# A nanobody against the strands of ribosomal protein bL21

This site poses a problem of mixed chemistry: its β-strands present hydrocarbon side chains beside charged and polar ones, and a binder has to cover the former while accommodating the latter. The target is large ribosomal subunit protein bL21 from Chloroflexota, possibly a single domain of it.

Target: MKYAIIQSGGKQYRCEEGTTIEVDRLPVAAGAAHTFTDVLLVADEGNVKVGTPTVAGAQVTATALEEFKAPKVVAFRYKAKERQRKKRGHRQIYTRLKIEQIAE

Starting nanobody: QVQLQQSGGGLVQAGGSLRLSCAASGRTSDIILMGWFRQAPGKEREFVGGILWREGTITYADSVRGRFTISRDDAKATVYLQMNSLKPEDTAVYYCATFTWVVDGGIPEVRLIWGQGTQVTVSS

Co-folded model of the target and the binder:
């Protein structure tokens, strides 16, 4: 099985060709291609490469599918009239990507 | 969460041997890779060797291949680094590290977690 671990936005994600991942929002339009070059690890059957910090020459190409928001529990509109403490909870925006190719 | 506890290290003469241990606790079923990096004074941290937990694949940096051996105890979620034929250039702080799955806010991600580091000094 072939997979890679990428870094995006200070977080890391495992990628397999043909699967989808959800990452912190990227500035890419739906349908657009995106290439990750911060590849920390590539595993392919009996071969593995680990970067320090990145695996030189490795990249993961993906297609952006959509953006979406996850609901936030702290984002009560106004549950009780007595006090809406701070309702400034943030809704995390994510980009869903289809992984096209892991190149090394 | 996964936590790492390192043990071993110290001072040894060139040609000698040391063994390092790194034990993982917490959700160890989520481990992807567990292994070691090292950082010598004035240099960047470099990968030494590690094991892909599910696959069992072991890999080494070229500079240590043939001298260092990695093994594990699955029941203890522990990885060992046996360092033989040590050279002064192996002197460094050795860090255990793991890539592990985490679910944050319903979104799966991978997290890179480091041990506290241990000094290995090889005297000539």
């Amino acid at each position: 099985m072939k997979y890679a671990i990428i870094q995006s936005g200070g977080k890391q994600y495992r990628c397999e060709e043909g699967t989808t991942i959800e990452v912190d929002r990227l500035p890419v339009a739906a349908g657009a291609a995106h290439t990750f070059t911060d590849v920390l690890l590539v595993a392919d059957e009996g071969n593995v490469k680990v970067g320090t910090p990145t695996v030189a020459g490795a990249q993961v190409t993906a297609t952006a599918l959509e953006e979406f928001k996850a609901p936030k529990v702290v984002a009560f509109r106004y549950k009780a009239k007595e006090r809406q403490r701070k309702k400034r909870g943030h809704r995390q925006i994510y980009t869903r990507l289809k992984i096209e190719q892991i190149a090394e | 969460q996964v936590q790492l506890q390192q043990s071993g290290g110290g001072l040894v003469q060139a040609g000698g041997s040391l063994r390092l241990s790194c034990a993982a606790s917490g959700r160890t079923s989520d481990i992807i890779l567990m292994g070691w990096f090292r950082q010598a004074p004035g240099k960047e941290r470099e990968f030494v060797g590690g094991i892909l937990w599910r696959e069992g694949t072991i890999t080494y940096a070229d500079s240590v291949r043939g001298r260092f051996t990695i093994s594990r105890d699955d029941a203890k979620a522990t990885v060992y680094l046996q360092m033989n034929s040590l050279k002064p250039e192996d002197t460094a702080v050795y860090y255990c590290a793991t890539f592990t799955w985490v679910v944050d806010g319903g979104i799966p991600e991978v997290r890179l977690i480091w041990g506290q580091g241990t000094q290995v000094t090889v005297s000539s």

Every structure and binding outcome here comes from prediction, not measurement. Numbering is sequential along each chain and follows no antibody scheme. In each round a script edits the parent, the best nanobody so far.

## CDR3 and CDR1 along the strands

Round 1 makes V110A. The binder's CDR3 residue Val110 rests against the target's Ile5, Gln12, Tyr13 and Arg14, with a backbone-to-backbone hydrogen bond to Gln12. The variant's predicted affinity falls sharply relative to the parent, and no reliable pose emerges. Alanine could still form that bond, so the loss probably reflects valine's fit and its preference for an extended backbone.

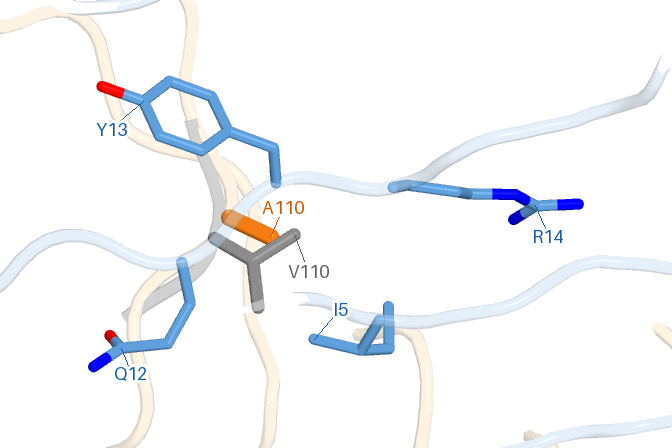
V110A beside target Ile5, Gln12, Tyr13 and Arg14, with the old side chain gray, the new one orange and the target's residues blue. Only one of the repeated predictions is pictured each time, with dashes for its possible hydrogen bonds; the text follows the consensus of the predictions, so the two can differ.

Round 2 makes L33F in CDR1, where leucine touches the target's Leu41. My read on the prediction is a probable gain in affinity, and L33F enters the parent. Phenylalanine keeps Leu41 and also reaches Val50, although the binder's Ile32 loses contact with Ile5. The larger ring likely covers more of this nonpolar patch.

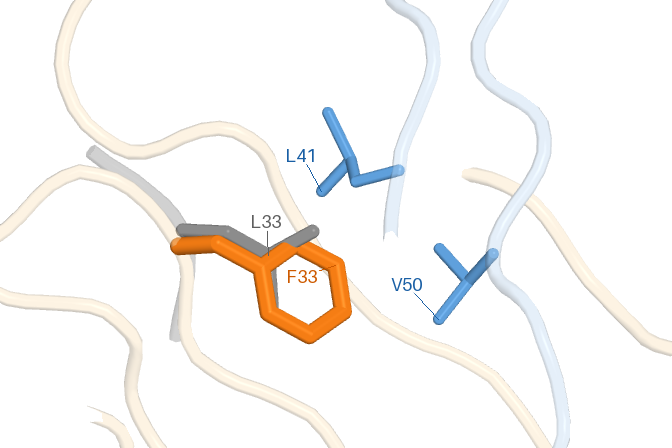
L33F with target Leu41 and Val50.

Round 3 makes E109D, shortening a CDR3 glutamate that lies against the target's Lys11 and Tyr13. The bottom line is much poorer predicted binding. Aspartate keeps Tyr13 but loses Lys11. The charge is unchanged, so the missing methylene and the nonpolar surface it supplies may be what matters.

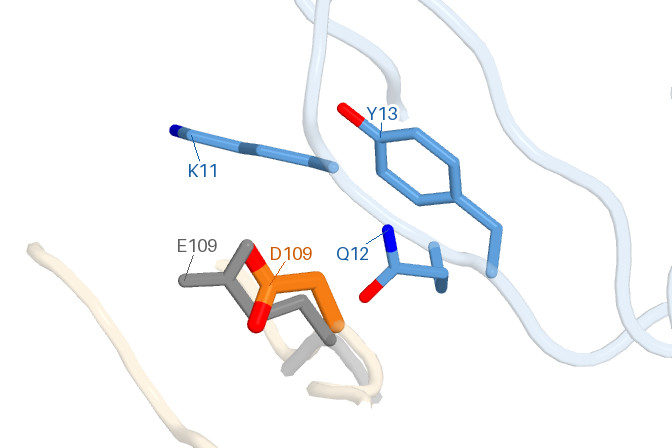
E109D with target Lys11, Gln12 and Tyr13.

## CDR2 and CDR3 across the site

Round 4 combines E55W and I107R. Glu55 in CDR2 hydrogen-bonds to the target's Tyr3, while Ile107 in CDR3 contacts Glu22 and Tyr94. In this variant, the modelled interaction is greatly weakened. The pose changes: Trp55 sits against Ile5, Gln12, Tyr13 and Arg14, the patch Val110 occupies in the parent, and Arg107 finds no steady partner. Either edit could drive the rearrangement.

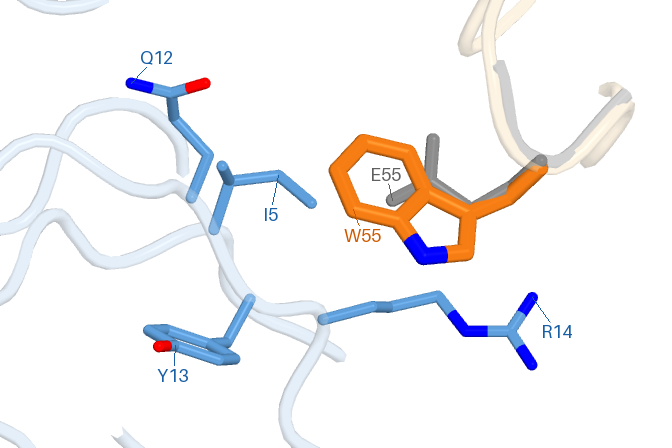
E55W with target Ile5, Gln12, Tyr13 and Arg14, the old binder laid onto the new pose.

Round 5 makes V110N, replacing the valine that meets the target's Ile5 and Gln12 through Arg14. It seems from the prediction that this variant binds far less strongly than the parent, and its placement is uncertain. Asparagine is near valine in size but polar and not β-branched, which suggests that bulk alone is insufficient.

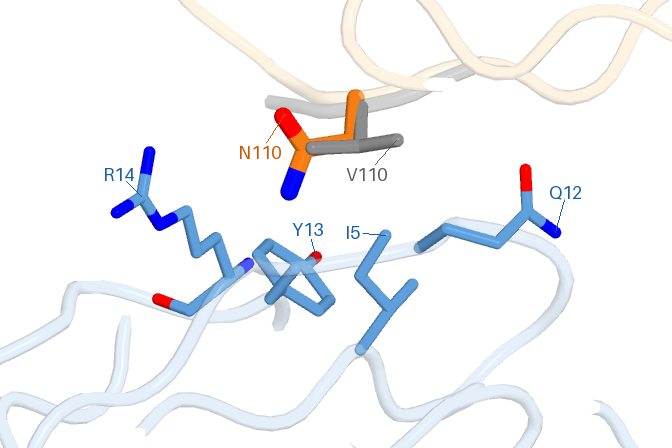
V110N laid onto the parent's pose, with target Ile5, Gln12, Tyr13 and Arg14.

Round 6 pairs T57D with F99T. Thr57 in CDR2 grazes the target's Gly46 and Val48, and Phe99 in CDR3 covers Ile5, Leu40 and Leu41. Predicted affinity drops steeply, with no dependable pose. Removing a ring from that hydrophobic cluster is a plausible cause, but the new charge at 57 may contribute.

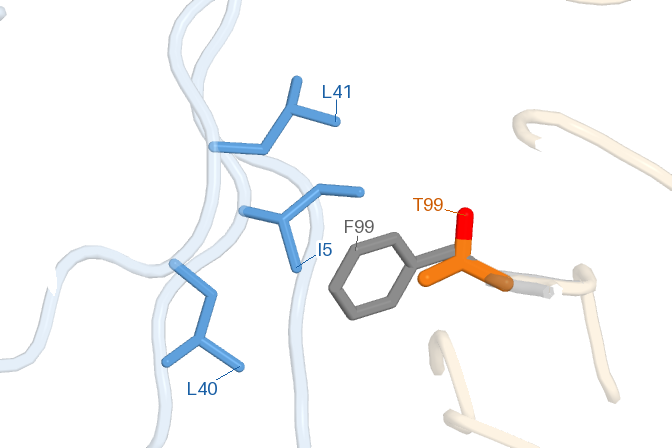
F99T laid onto the parent's pose, with target Ile5, Leu40 and Leu41.

Round 7 makes T57Y and V110S, changing the light contact with the target's Gly46 and Val48 and the valine beside Gln12. I read the prediction as a probable large loss in affinity. The complex has no settled geometry. Small, polar serine fits the earlier losses at 110, though the tyrosine's share is unknown.

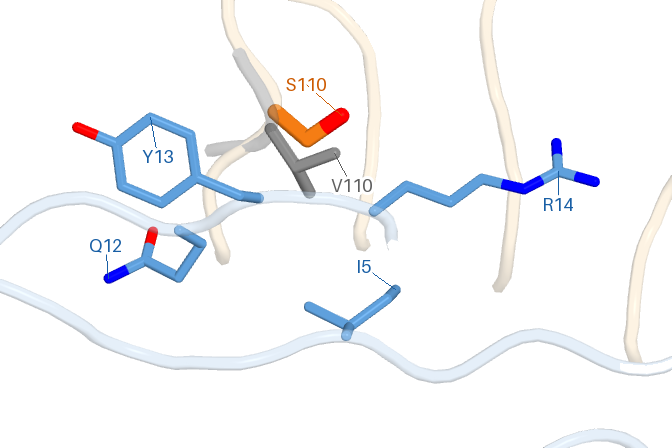
V110S laid onto the parent's pose, with target Ile5, Gln12, Tyr13 and Arg14.

Round 8 makes L52Y and T57M, both in CDR2. Leu52 nestles against the target's Leu41 and Val48, while Thr57 skims Gly46 and Val48. The upshot is much poorer computed binding, without a trustworthy pose. Both replacements are larger, so crowding near Val48 is one possible explanation.

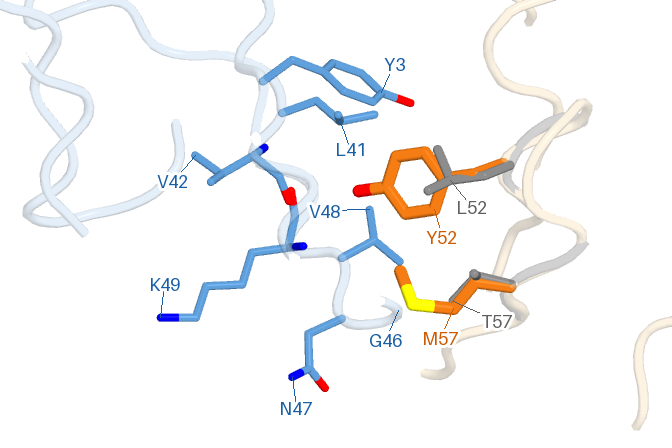
L52Y and T57M laid onto the parent's pose, with target Tyr3, Leu41, Val42 and Gly46 through Lys49.

Round 9 combines E55D and V110I, altering the hydrogen-bond partner of the target's Tyr3 and the valine paired with Gln12. The predicted interaction is severely weakened, and the binder cannot be placed with confidence. Both edits are conservative, yet aspartate may fall short of Tyr3, or isoleucine may overfill valine's space.

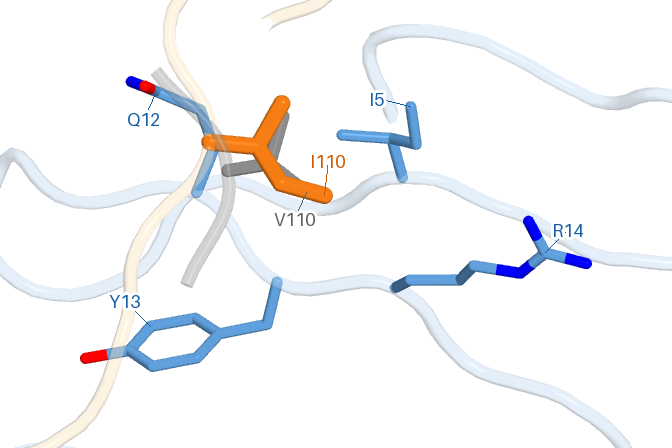
V110I with target Ile5, Gln12, Tyr13 and Arg14.

Round 10 makes T57L and I107K. Thr57 lies at the edge of the target's Gly46 and Val48, and Ile107 against Glu22 and Tyr94. This variant appears to bind less strongly than the parent in the model. Leu57 contacts Gly46, but Lys107 only brushes Glu22, Phe68 and Tyr94, and the binder's Glu109 loses Tyr13. Lysine forms no salt bridge with Glu22, so it may give up nonpolar contact for little return.

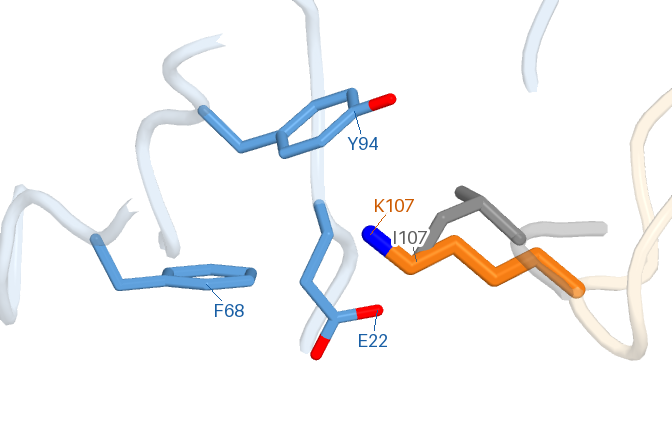
I107K with target Glu22, Phe68 and Tyr94.

Round 11 makes R54L and I107F. Arg54 in CDR2 sits near the like-charged Arg14 of the target, and Ile107 touches Glu22 and Tyr94. Predicted affinity roughly matches the parent's, and neither edit is kept. Leu54 has no steady contact, while Phe107 meets Glu22, Phe68 and Tyr94. Removing a repulsion and adding an aromatic contact both look useful, so the contacts do not explain the tie.

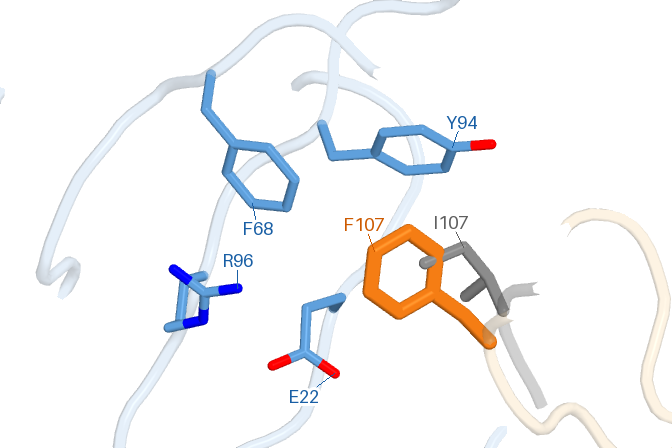
I107F with target Glu22, Phe68, Tyr94 and Arg96.

Round 12 pairs F99Y with R111T in CDR3. Phe99 covers the target's Ile5, Leu40 and Leu41, and Arg111 just reaches Gln12. My reading of the model is a probable gain in affinity, and both edits join the parent. Tyr99 and Thr111 keep those same contacts. Elsewhere, the binder's Thr57 gains Asn47, and its Leu112 loses a backbone hydrogen bond to Gln12. Threonine may favor an extended backbone, but the contacts offer no clear explanation and neither edit is tested alone.

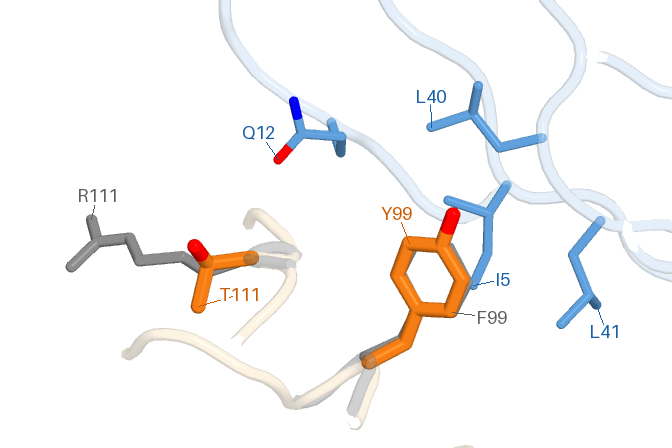
F99Y and R111T with target Ile5, Gln12, Leu40 and Leu41.

Round 13 makes T59I and V110Q. Thr59 in CDR2 touches the target's Val48 and hydrogen-bonds to its backbone. Val110 meets Ile5, Gln12 and Tyr13 and retains its backbone bond. The net result is far poorer predicted binding, with no credible pose. Isoleucine lacks threonine's hydroxyl, and glutamine is long and polar where valine is compact, so either could be responsible.

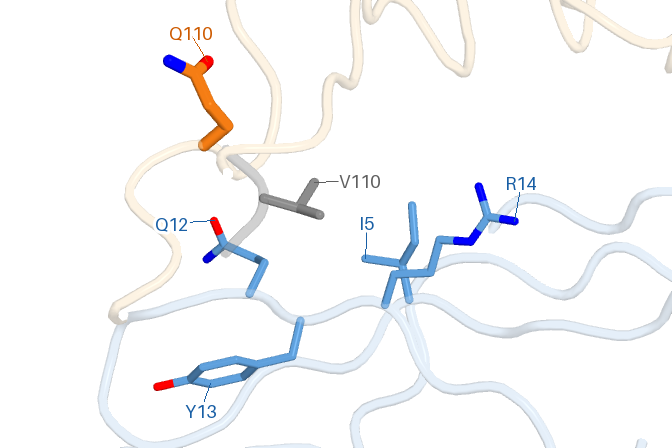
V110Q laid onto the parent's pose, with target Ile5, Gln12, Tyr13 and Arg14.

## CDR1 and CDR3 around Arg14 and Glu22

Round 14 makes I32S and I107V. Ile32 in CDR1 lightly touches the target's Tyr3, Ile5 and Arg14, while Ile107 contacts Glu22 and Tyr94. The computed interaction is greatly weakened, and the pose is unresolved. Both edits remove hydrocarbon, which may loosen the interface in two places at once.

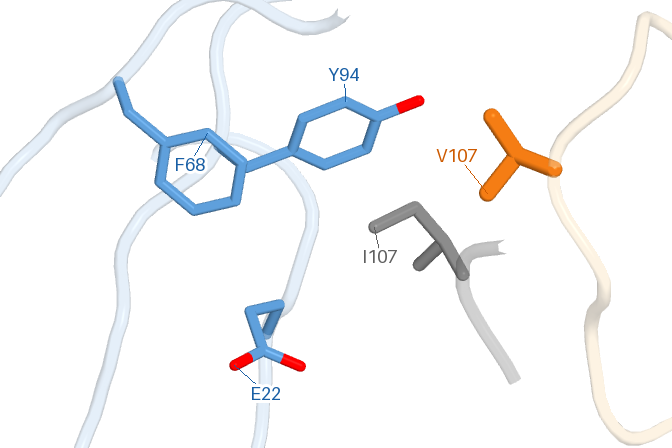
I107V laid onto the parent's pose, with target Glu22, Phe68 and Tyr94.

Round 15 combines W101D and E109L in CDR3. Trp101 leans on the target's Arg14, and Glu109 on Lys11 and Tyr13. It seems that this variant binds more strongly than the parent in the prediction, and both edits are carried forward. Asp101 forms a salt bridge with Arg14, Leu109 keeps Lys11 and Tyr13, and the binder's Ile32 regains Ile5. Leucine is no longer than the aspartate of round 3, suggesting that 109 needs nonpolar surface more than charge or reach. The gain belongs to the pair.

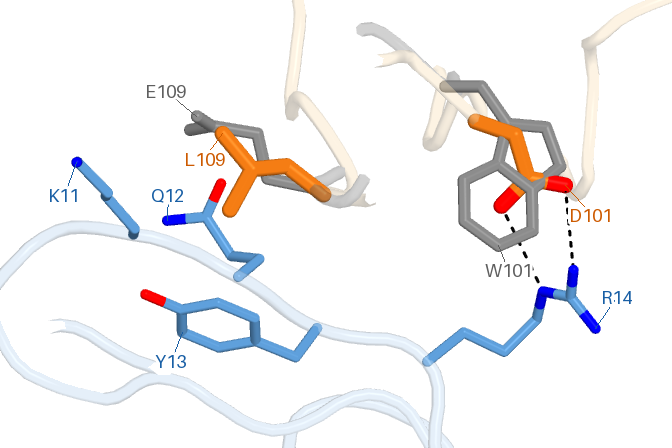
E109L and W101D with target Lys11, Gln12, Tyr13 and Arg14.

Round 16 makes G105M and I107S in CDR3. Gly105 has no steady target contact, while Ile107 now meets the target's Glu22, Phe68 and Tyr94. Predicted affinity decreases relative to the parent. Met105 also lacks a steady partner, and Ser107 only grazes Glu22. The binder's Pro108 gains contact with Arg14 and Ile21, plus a backbone hydrogen bond to Arg14, while its Glu55 no longer lies against Tyr3. The gains apparently fail to offset the lost aromatic contacts, though replacing glycine may also strain the loop.

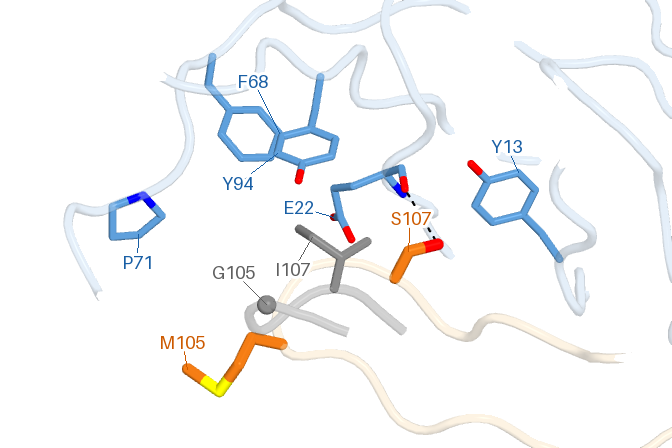
I107S and G105M with target Tyr13, Glu22, Phe68, Pro71 and Tyr94.

## The whole interface

The best design comes from round 15 and carries L33F, F99Y, W101D, E109L and R111T. Its predicted binding is far better than the starting nanobody's, with a confidently modelled interface.

Final nanobody: QVQLQQSGGGLVQAGGSLRLSCAASGRTSDIIFMGWFRQAPGKEREFVGGILWREGTITYADSVRGRFTISRDDAKATVYLQMNSLKPEDTAVYYCATYTDVVDGGIPLVTLIWGQGTQVTVSS

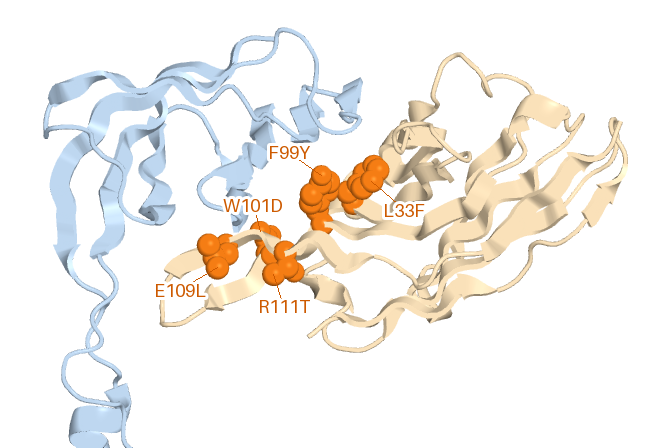
The final complex, with the target pale blue, the binder pale orange and the side chains that differ from the start as orange spheres.

The predictions favor compact, β-branched valine at binder position 110, backbone-paired with the target's Gln12. Every variant replacing it fares far worse, although only alanine and asparagine are tested alone. They also favor aromatic rings at 33 and 99 over the target's Ile5, Leu40, Leu41 and Val50. The binder's Ile32, Leu52 and framework Phe37 and Phe47 extend that nonpolar cover.

Around this core, the models prefer a sizeable nonpolar residue at 107 against the target's Phe68 and Tyr94, and leucine at 109 together with aspartate at 101 facing Arg14. The best design also retains Glu55 bonded to the target's Tyr3, and threonines at 57 and 59 along Gly46 to Val48.

The predictions argue against replacing Val110 or putting aspartate at 109. On the weaker evidence of paired edits, they also disfavor losing the ring at 99, placing small or positive residues at 107, and enlarging 52 and 57 together.